# Fitting an antibody to the helical face of a hemerythrin-related protein

The site on this hemerythrin-related protein from Treponema posed a mixed chemical problem. Methionine, valine, leucine and aromatic side chains lay among lysines, glutamates and an arginine, so an antibody Fv had to cover nonpolar surface while accommodating charges of both signs. All structures and binding changes here were computed by a predictive model, not measured.

Target: MDDFVSWDASYDLGIEYVDKQHRRLVELINELYHACLGEKGELEEKFKHVMKELVEYVMIHFKDEEKIMEEINYPNIKEHKQHHENFVKKILQSVNDYRNGKQFVPNTFVRFLRDWLFNHILISDKEWAKFYFANKK

Starting Fv: VH: QVQLVQSGAEVKKPGASVKVSCKASGYDFTGFLINWMRQAPGQGLEWMGWILPLYSITKYADKFQGRVTFTLDTSISTAYMELSRLRSDDTAVYYCARSVVLSLSSEYWGQGTLVTVSS VL: DVVMTQSPLSLPVTLGQPASISCRSSQSLDDFLFGTDLHWYLQKPGQSPQLLIYKVSNRASGVPDRFSGSGSGTDFTLKISRVEAEDVGVYYCMQDTYIPATFGQGTKLEIK

In silico complex, binder last:
């Protein structure tokens, strides 16, 4: 089975707990992608289950990251929290729009999740991780 | 165990505002929706919207948009519903209820708050 | 908005006999991606609503197995195999397949 997203070692921040959470998010995005394909009927039946798990895990992950940034007094935490908030808002807005009768394109949504997550990991999360290692006592 | 406890009954005049509180306990307040419903005397239930305490994200039913505001005090695990420009047909019992994200079915409800709007 | 229509609106039942409540929606509640979000509540006299059945046929925690739900599309049914005195109250169906979530007008179950 071809994964929609393959993990690469360059995605690791060097903080095992956070890296495990990032890997789990990638796994959930891949599961959601496969649930959208429809060629395996049981995968379509799991779409709402995977979607629920993904949203819940994103919220847990963001809280855990924000807690670390608070503990180390990361100076740009306010901007970082705003990125997290905007992502959760966009996910919830997409679901609400669908339930209001707007057309939902599952592949477009899953691509959005992928692109956001990687830009976030590769740019924003690496910045607070650098601060973490430079200032850890 | 999960519990939602609401503020006491209120009597208001038309044109006033009312703010109903809903204090949550027994779970992680930030991770679940708080839904608001109302029930006019002798009538059925009406969904007003929800708030997600994580980041204070709200959704209002269109009927109430512009008159209702959901707010929080996370330090005491409490949600608030404020309804402005009250009319006599806003007389109802108001409920808060907890649901998981992406679902509005709720197993845990507050006891209800009667708001009476009369001149 | 999706209109939920219940029948009957009043349901007198003899103790120990079955009861059946119908709920019809103005449009299909079946959703390929998110499933069929049709739920049933009981509001006993003087109490808050309590969840009985979620997602058509799943009993909520602590709900006796004499309660069952079924249906699809626009037509849904709640059944009580043997009515007991504590079943008195108003039964509501509710959908959240679409926003806003909407409730049926209620069915008052009474012991005759």

Numbering is sequential along each chain rather than by an antibody scheme. Each step altered the parent sequence, meaning the best design up to that point.

## The heavy-chain loops and the aromatic patch

Step 1 was heavy-chain Asp28→Arg + heavy-chain Tyr55→Trp + light-chain Thr97→Ile. The aspartate had paired with target Lys63, and the threonine had grazed target Arg99. The tyrosine had hydrogen-bonded to target Glu66 and rested against His84, Glu85 and Val88. Direction of predicted binding: sharply downward. No reliable complex emerged. Charge repulsion or the lost hydroxyl could have contributed, but the changes were not separated.

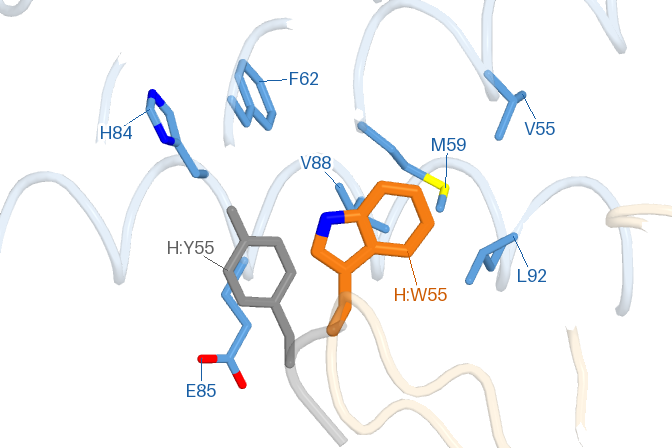
Heavy-chain Tyr55→Trp overlaid on the parent pose, with the old side chain gray, the new one orange, and target residues including His84, Glu85 and Val88 blue. Only one of the repeated predictions is pictured each time, with dashes for its possible hydrogen bonds; the description keeps to bonds found in a majority of the models.

Step 2, light-chain Leu33→Ile, altered a CDR-L1 residue that lay against target Phe47, Tyr98 and Phe104 and shared a backbone hydrogen bond with Lys48. With this change, predicted association seemed to hold, and the parent stayed. Isoleucine lost that bond but kept the aromatic contacts and reached target Pro106, suggesting that either aliphatic shape fitted.

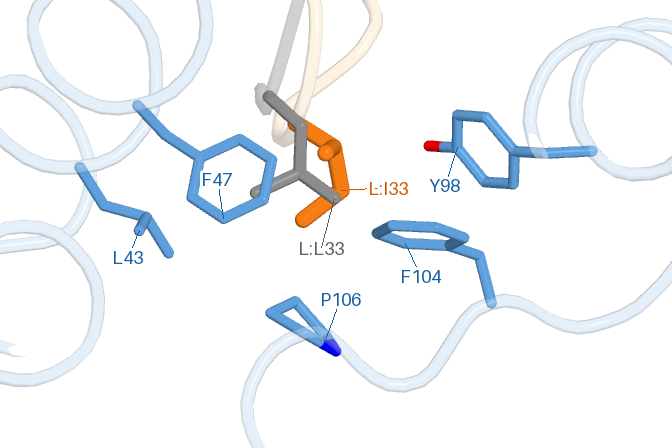
Light-chain Leu33→Ile beside target Phe47, Tyr98, Phe104 and Pro106.

Step 3 was heavy-chain Leu102→Glu + light-chain Lys55→Tyr. The leucine had covered target Met51 and Val95, while the lysine had sat near the like charge of target Lys48. The predicted consequence was much worse binding. The model could not place the antibody confidently. Burying a carboxylate on nonpolar surface may have outweighed any relief of repulsion.

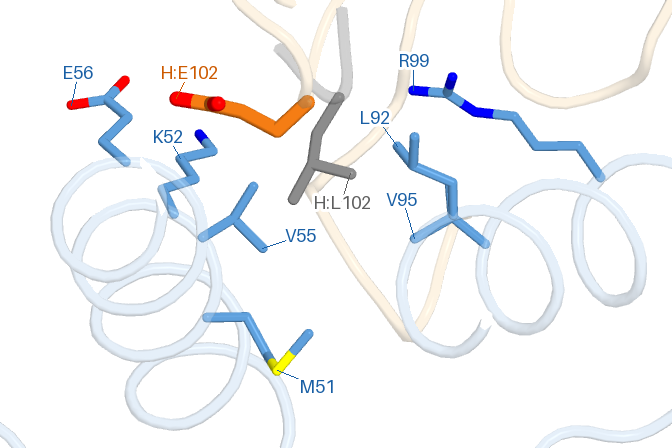
Heavy-chain Leu102→Glu among target Met51, Val55 and Val95.

Step 4, heavy-chain Gly31→Leu, added a side chain where CDR-H1 had only brushed target Met59. It seemed to leave predicted affinity higher, and the variant became the parent sequence. Leucine settled against that methionine, probably extending the nonpolar seam. Heavy-chain Val101 also reached target Val55, and light-chain Asp37 paired with target Lys48.

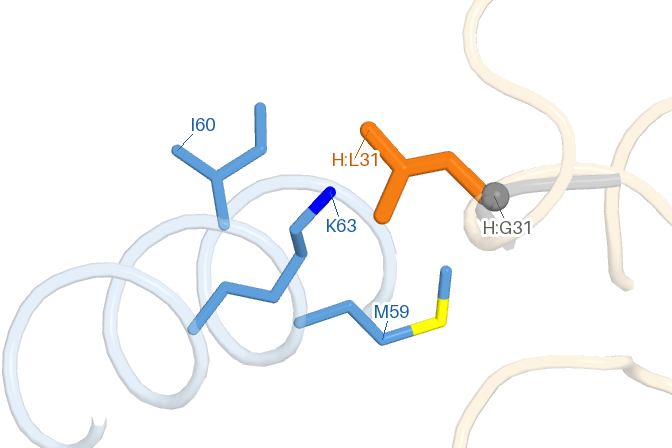
Heavy-chain Gly31→Leu beside target Met59, Ile60 and Lys63.

## The nonpolar center and its charged rim

Step 5, heavy-chain Ser103→Asp, replaced a CDR-H3 residue with no lasting target contact. The variant was predicted to perform on par with the parent and was not kept. Aspartate formed a salt bridge with target Lys52, whose benefit may have been offset by the cost of shedding water.

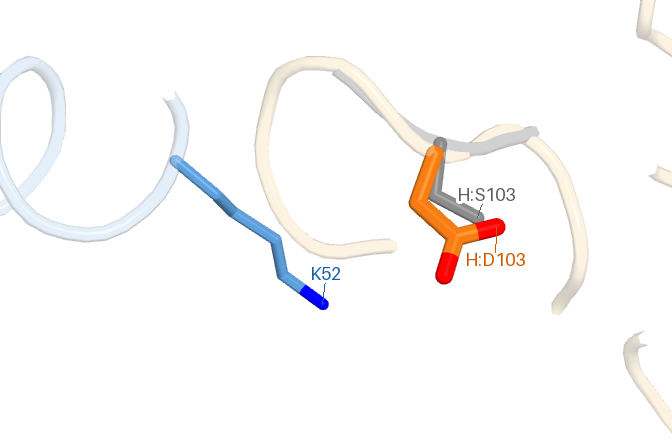
Heavy-chain Ser103→Asp near target Lys52.

Step 6 was light-chain Ile99→Leu, in CDR-L3. Isoleucine had touched target Arg99 and Asn100, with a backbone hydrogen bond to the arginine. Net shift in predicted binding: none, so the parent stood. Leucine traded target Asn100 for Asn96 and retained the backbone bond, which probably explained the tolerance.

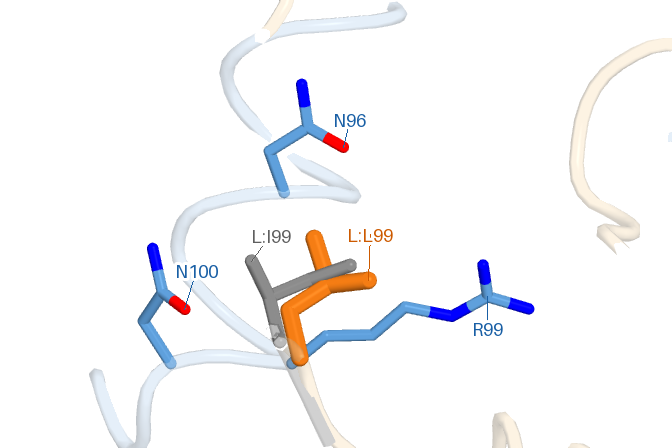
Light-chain Ile99→Leu with target Asn96, Arg99 and Asn100.

Step 7 was heavy-chain Tyr55→Leu + heavy-chain Leu102→Pro. The tyrosine had bonded to target Glu66. The leucine had covered target Met51 and Val95, its backbone bonding to Arg99. With this pair, predicted association seemed to deteriorate severely, and no dependable structure resulted. Leucine lacks tyrosine's hydroxyl and proline restricts the backbone, so either change could have been responsible.

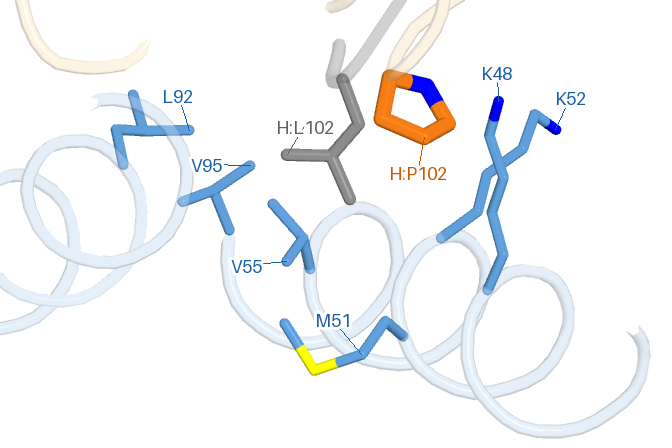
Heavy-chain Leu102→Pro overlaid on the parent pose near target Met51, Lys52 and Val95.

Step 8, light-chain Phe32→Arg, replaced a residue that leaned on target Leu43 and shared a backbone bond with Glu44. The computed consequence was that binding held, and the parent was retained. Arginine only skimmed target Glu44 and Tyr98, while light-chain Phe34 gained contact with target Met51. The lost ring was apparently dispensable.

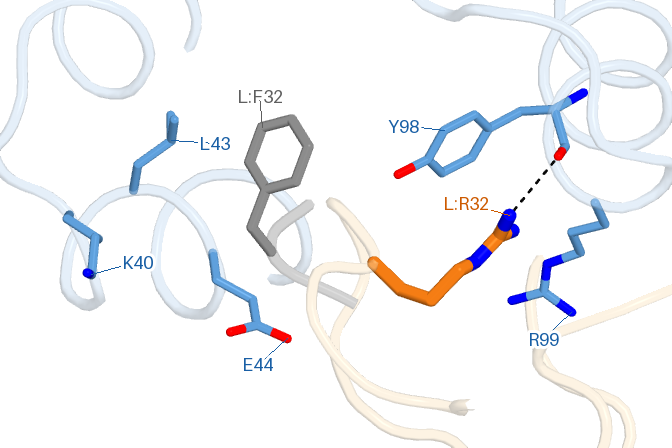
Light-chain Phe32→Arg near target Leu43, Glu44 and Tyr98.

Step 9 was heavy-chain Val101→Phe + light-chain Thr97→Leu. The valine had nestled against target Val55 and Met59, and the threonine had scarcely reached target Arg99. The pair seemed to leave expected affinity far lower. The bound geometry was uncertain, so crowding by the larger ring remained only a plausible explanation.

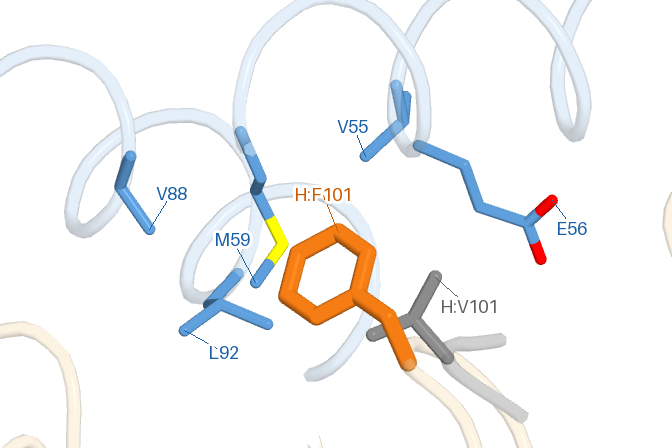
Heavy-chain Val101→Phe among target Val55, Glu56 and Met59.

Step 10 was heavy-chain Val100→Arg + light-chain Phe32→Tyr + light-chain Tyr98→Phe. On the target, the valine had touched Lys52, the phenylalanine had met Leu43 and Glu44, and the tyrosine had grazed Arg99. The variant was predicted to outperform the parent, and all three changes were carried forward. Arginine formed a salt bridge with target Glu56. The new tyrosine met target Lys40 and kept the Glu44 backbone bond, while the new phenylalanine stayed peripheral. The salt bridge was a plausible contributor, though no variant isolated it.

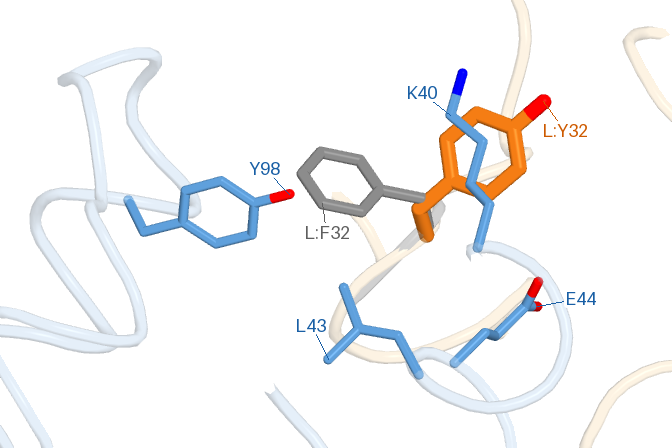
Light-chain Phe32→Tyr beside target Lys40, Leu43 and Glu44.

## The CDR-H2 and CDR-L1 flanks

Step 11 was heavy-chain Tyr55→Leu + light-chain Leu33→Phe. The tyrosine had spanned target Glu66, His84, Glu85 and Val88, and the leucine had occupied the aromatic patch around target Phe47. Direction of modelled binding: steeply downward. No trustworthy arrangement was found. Every variant lacking this tyrosine had fared badly, which suggested that it mattered, although it was never changed alone.

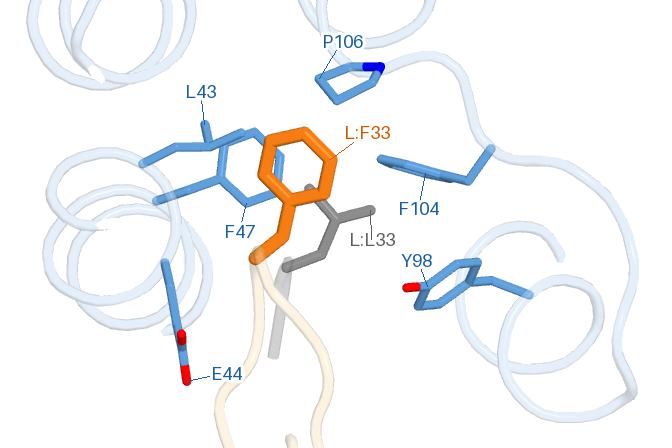
Light-chain Leu33→Phe overlaid on the parent pose near target Phe47, Tyr98 and Phe104.

Step 12, heavy-chain Ile57→Trp, enlarged a residue lying across target Val88, Lys89 and Leu92. With it, predicted association seemed to deteriorate greatly. Tryptophan kept those contacts and hydrogen-bonded to target Glu85, but heavy-chain Tyr55 lost its hold on target Glu66 and His84. The bulky indole probably displaced its neighbor, costing more than it added.

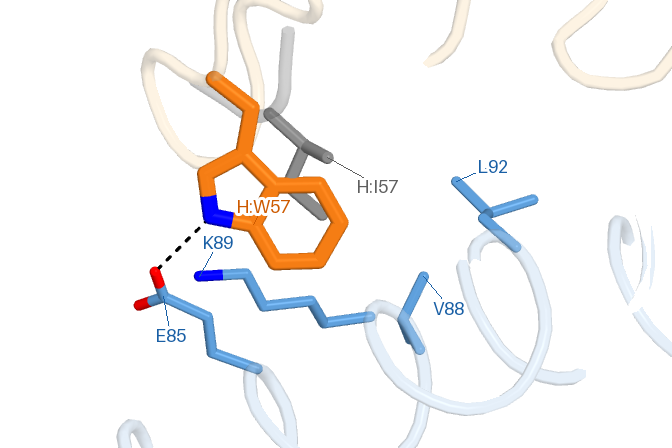
Heavy-chain Ile57→Trp against target Glu85, Val88, Lys89 and Leu92.

Step 13 was heavy-chain Ser103→Asp + light-chain Phe34→Trp. The serine had brushed target Lys52. The phenylalanine had touched target Lys48, Val95 and Tyr98, with a backbone bond to the lysine. The predicted consequence was improved binding, and both changes entered the parent sequence. Aspartate bridged target Lys48 and Lys52, and tryptophan covered target Phe47, Lys48, Val95 and Arg99, although light-chain Asp37 lost its salt bridge to that arginine. Aspartate alone had been neutral in an earlier parent, so the gain may have come from tryptophan, the pairing or the altered surroundings.

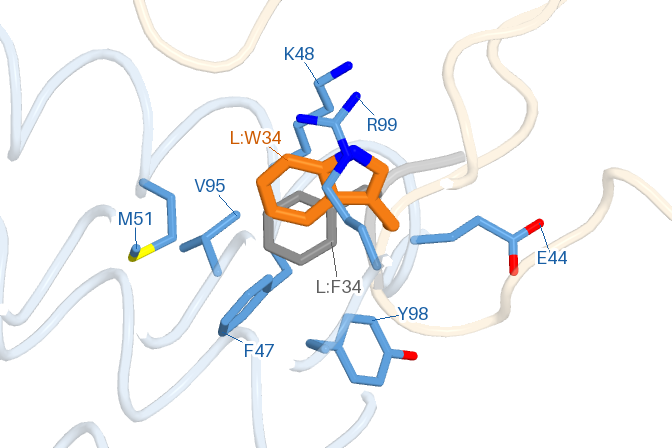
Light-chain Phe34→Trp among target Phe47, Lys48, Val95 and Arg99.

Step 14 was heavy-chain Leu52→Glu + light-chain Asp96→Pro. The leucine had rested on target Met59, and the aspartate had held target Arg99 through a salt bridge and a backbone bond. The pair seemed to leave predicted affinity much lower, with no convincing complex. A charge beside the methionine and the loss of the arginine's partner were both possible causes.

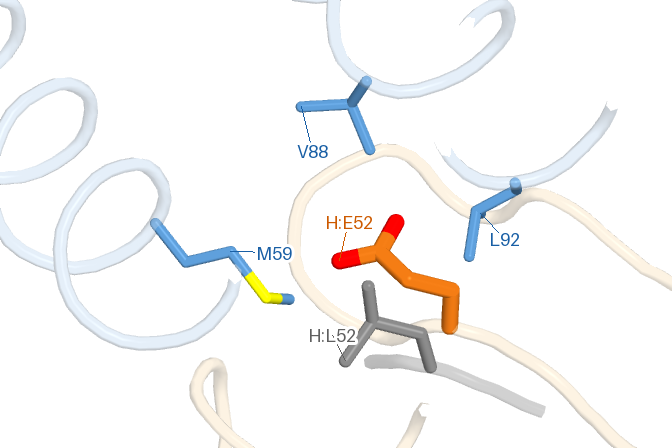
Heavy-chain Leu52→Glu near target Met59, Val88 and Leu92.

## The whole interface

The best design came from step 13 and carried heavy-chain Gly31→Leu + Val100→Arg + Ser103→Asp with light-chain Phe32→Tyr + Phe34→Trp + Tyr98→Phe. Its predicted binding was far better than that of the starting Fv, and its interface was modelled confidently.

Final Fv: VH: QVQLVQSGAEVKKPGASVKVSCKASGYDFTLFLINWMRQAPGQGLEWMGWILPLYSITKYADKFQGRVTFTLDTSISTAYMELSRLRSDDTAVYYCARSRVLDLSSEYWGQGTLVTVSS VL: DVVMTQSPLSLPVTLGQPASISCRSSQSLDDYLWGTDLHWYLQKPGQSPQLLIYKVSNRASGVPDRFSGSGSGTDFTLKISRVEAEDVGVYYCMQDTFIPATFGQGTKLEIK

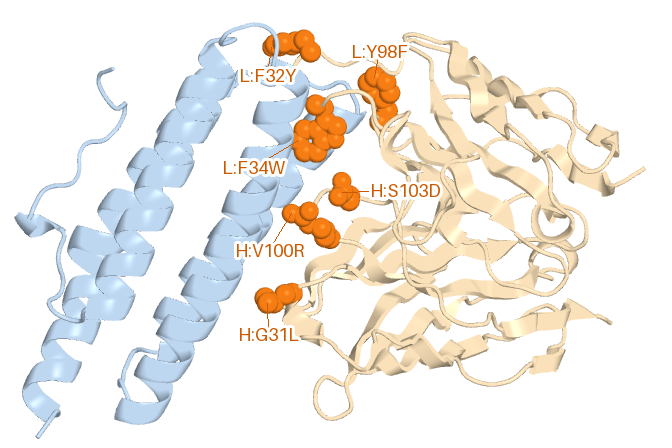
The final complex, with the target pale blue, the binder pale orange and side chains that differ from the start shown as orange spheres.

The predictions favored aliphatic side chains at heavy-chain positions 31, 52, 57, 101 and 102, covering the target's methionines, valines and Leu92. Beside them, they favored heavy-chain Tyr55 within reach of target Glu66. The target's aromatic patch accepted leucine or isoleucine at light-chain position 33 and a large ring at 34, while light-chain positions 32 and 99 tolerated the substitutions tried.

Around the rim, the favored design matched charges: heavy-chain Asp28 with target Lys63, heavy-chain Arg100 with target Glu56, heavy-chain Asp103 with target Lys48 and Lys52, and light-chain Asp96 with target Arg99.

The predictions most directly disfavored tryptophan at heavy-chain position 57. On the weaker evidence of combined changes, they also argued against replacing heavy-chain Tyr55, enlarging heavy-chain Val101, putting carboxylates on the nonpolar center, or placing proline where a loop's backbone met the target.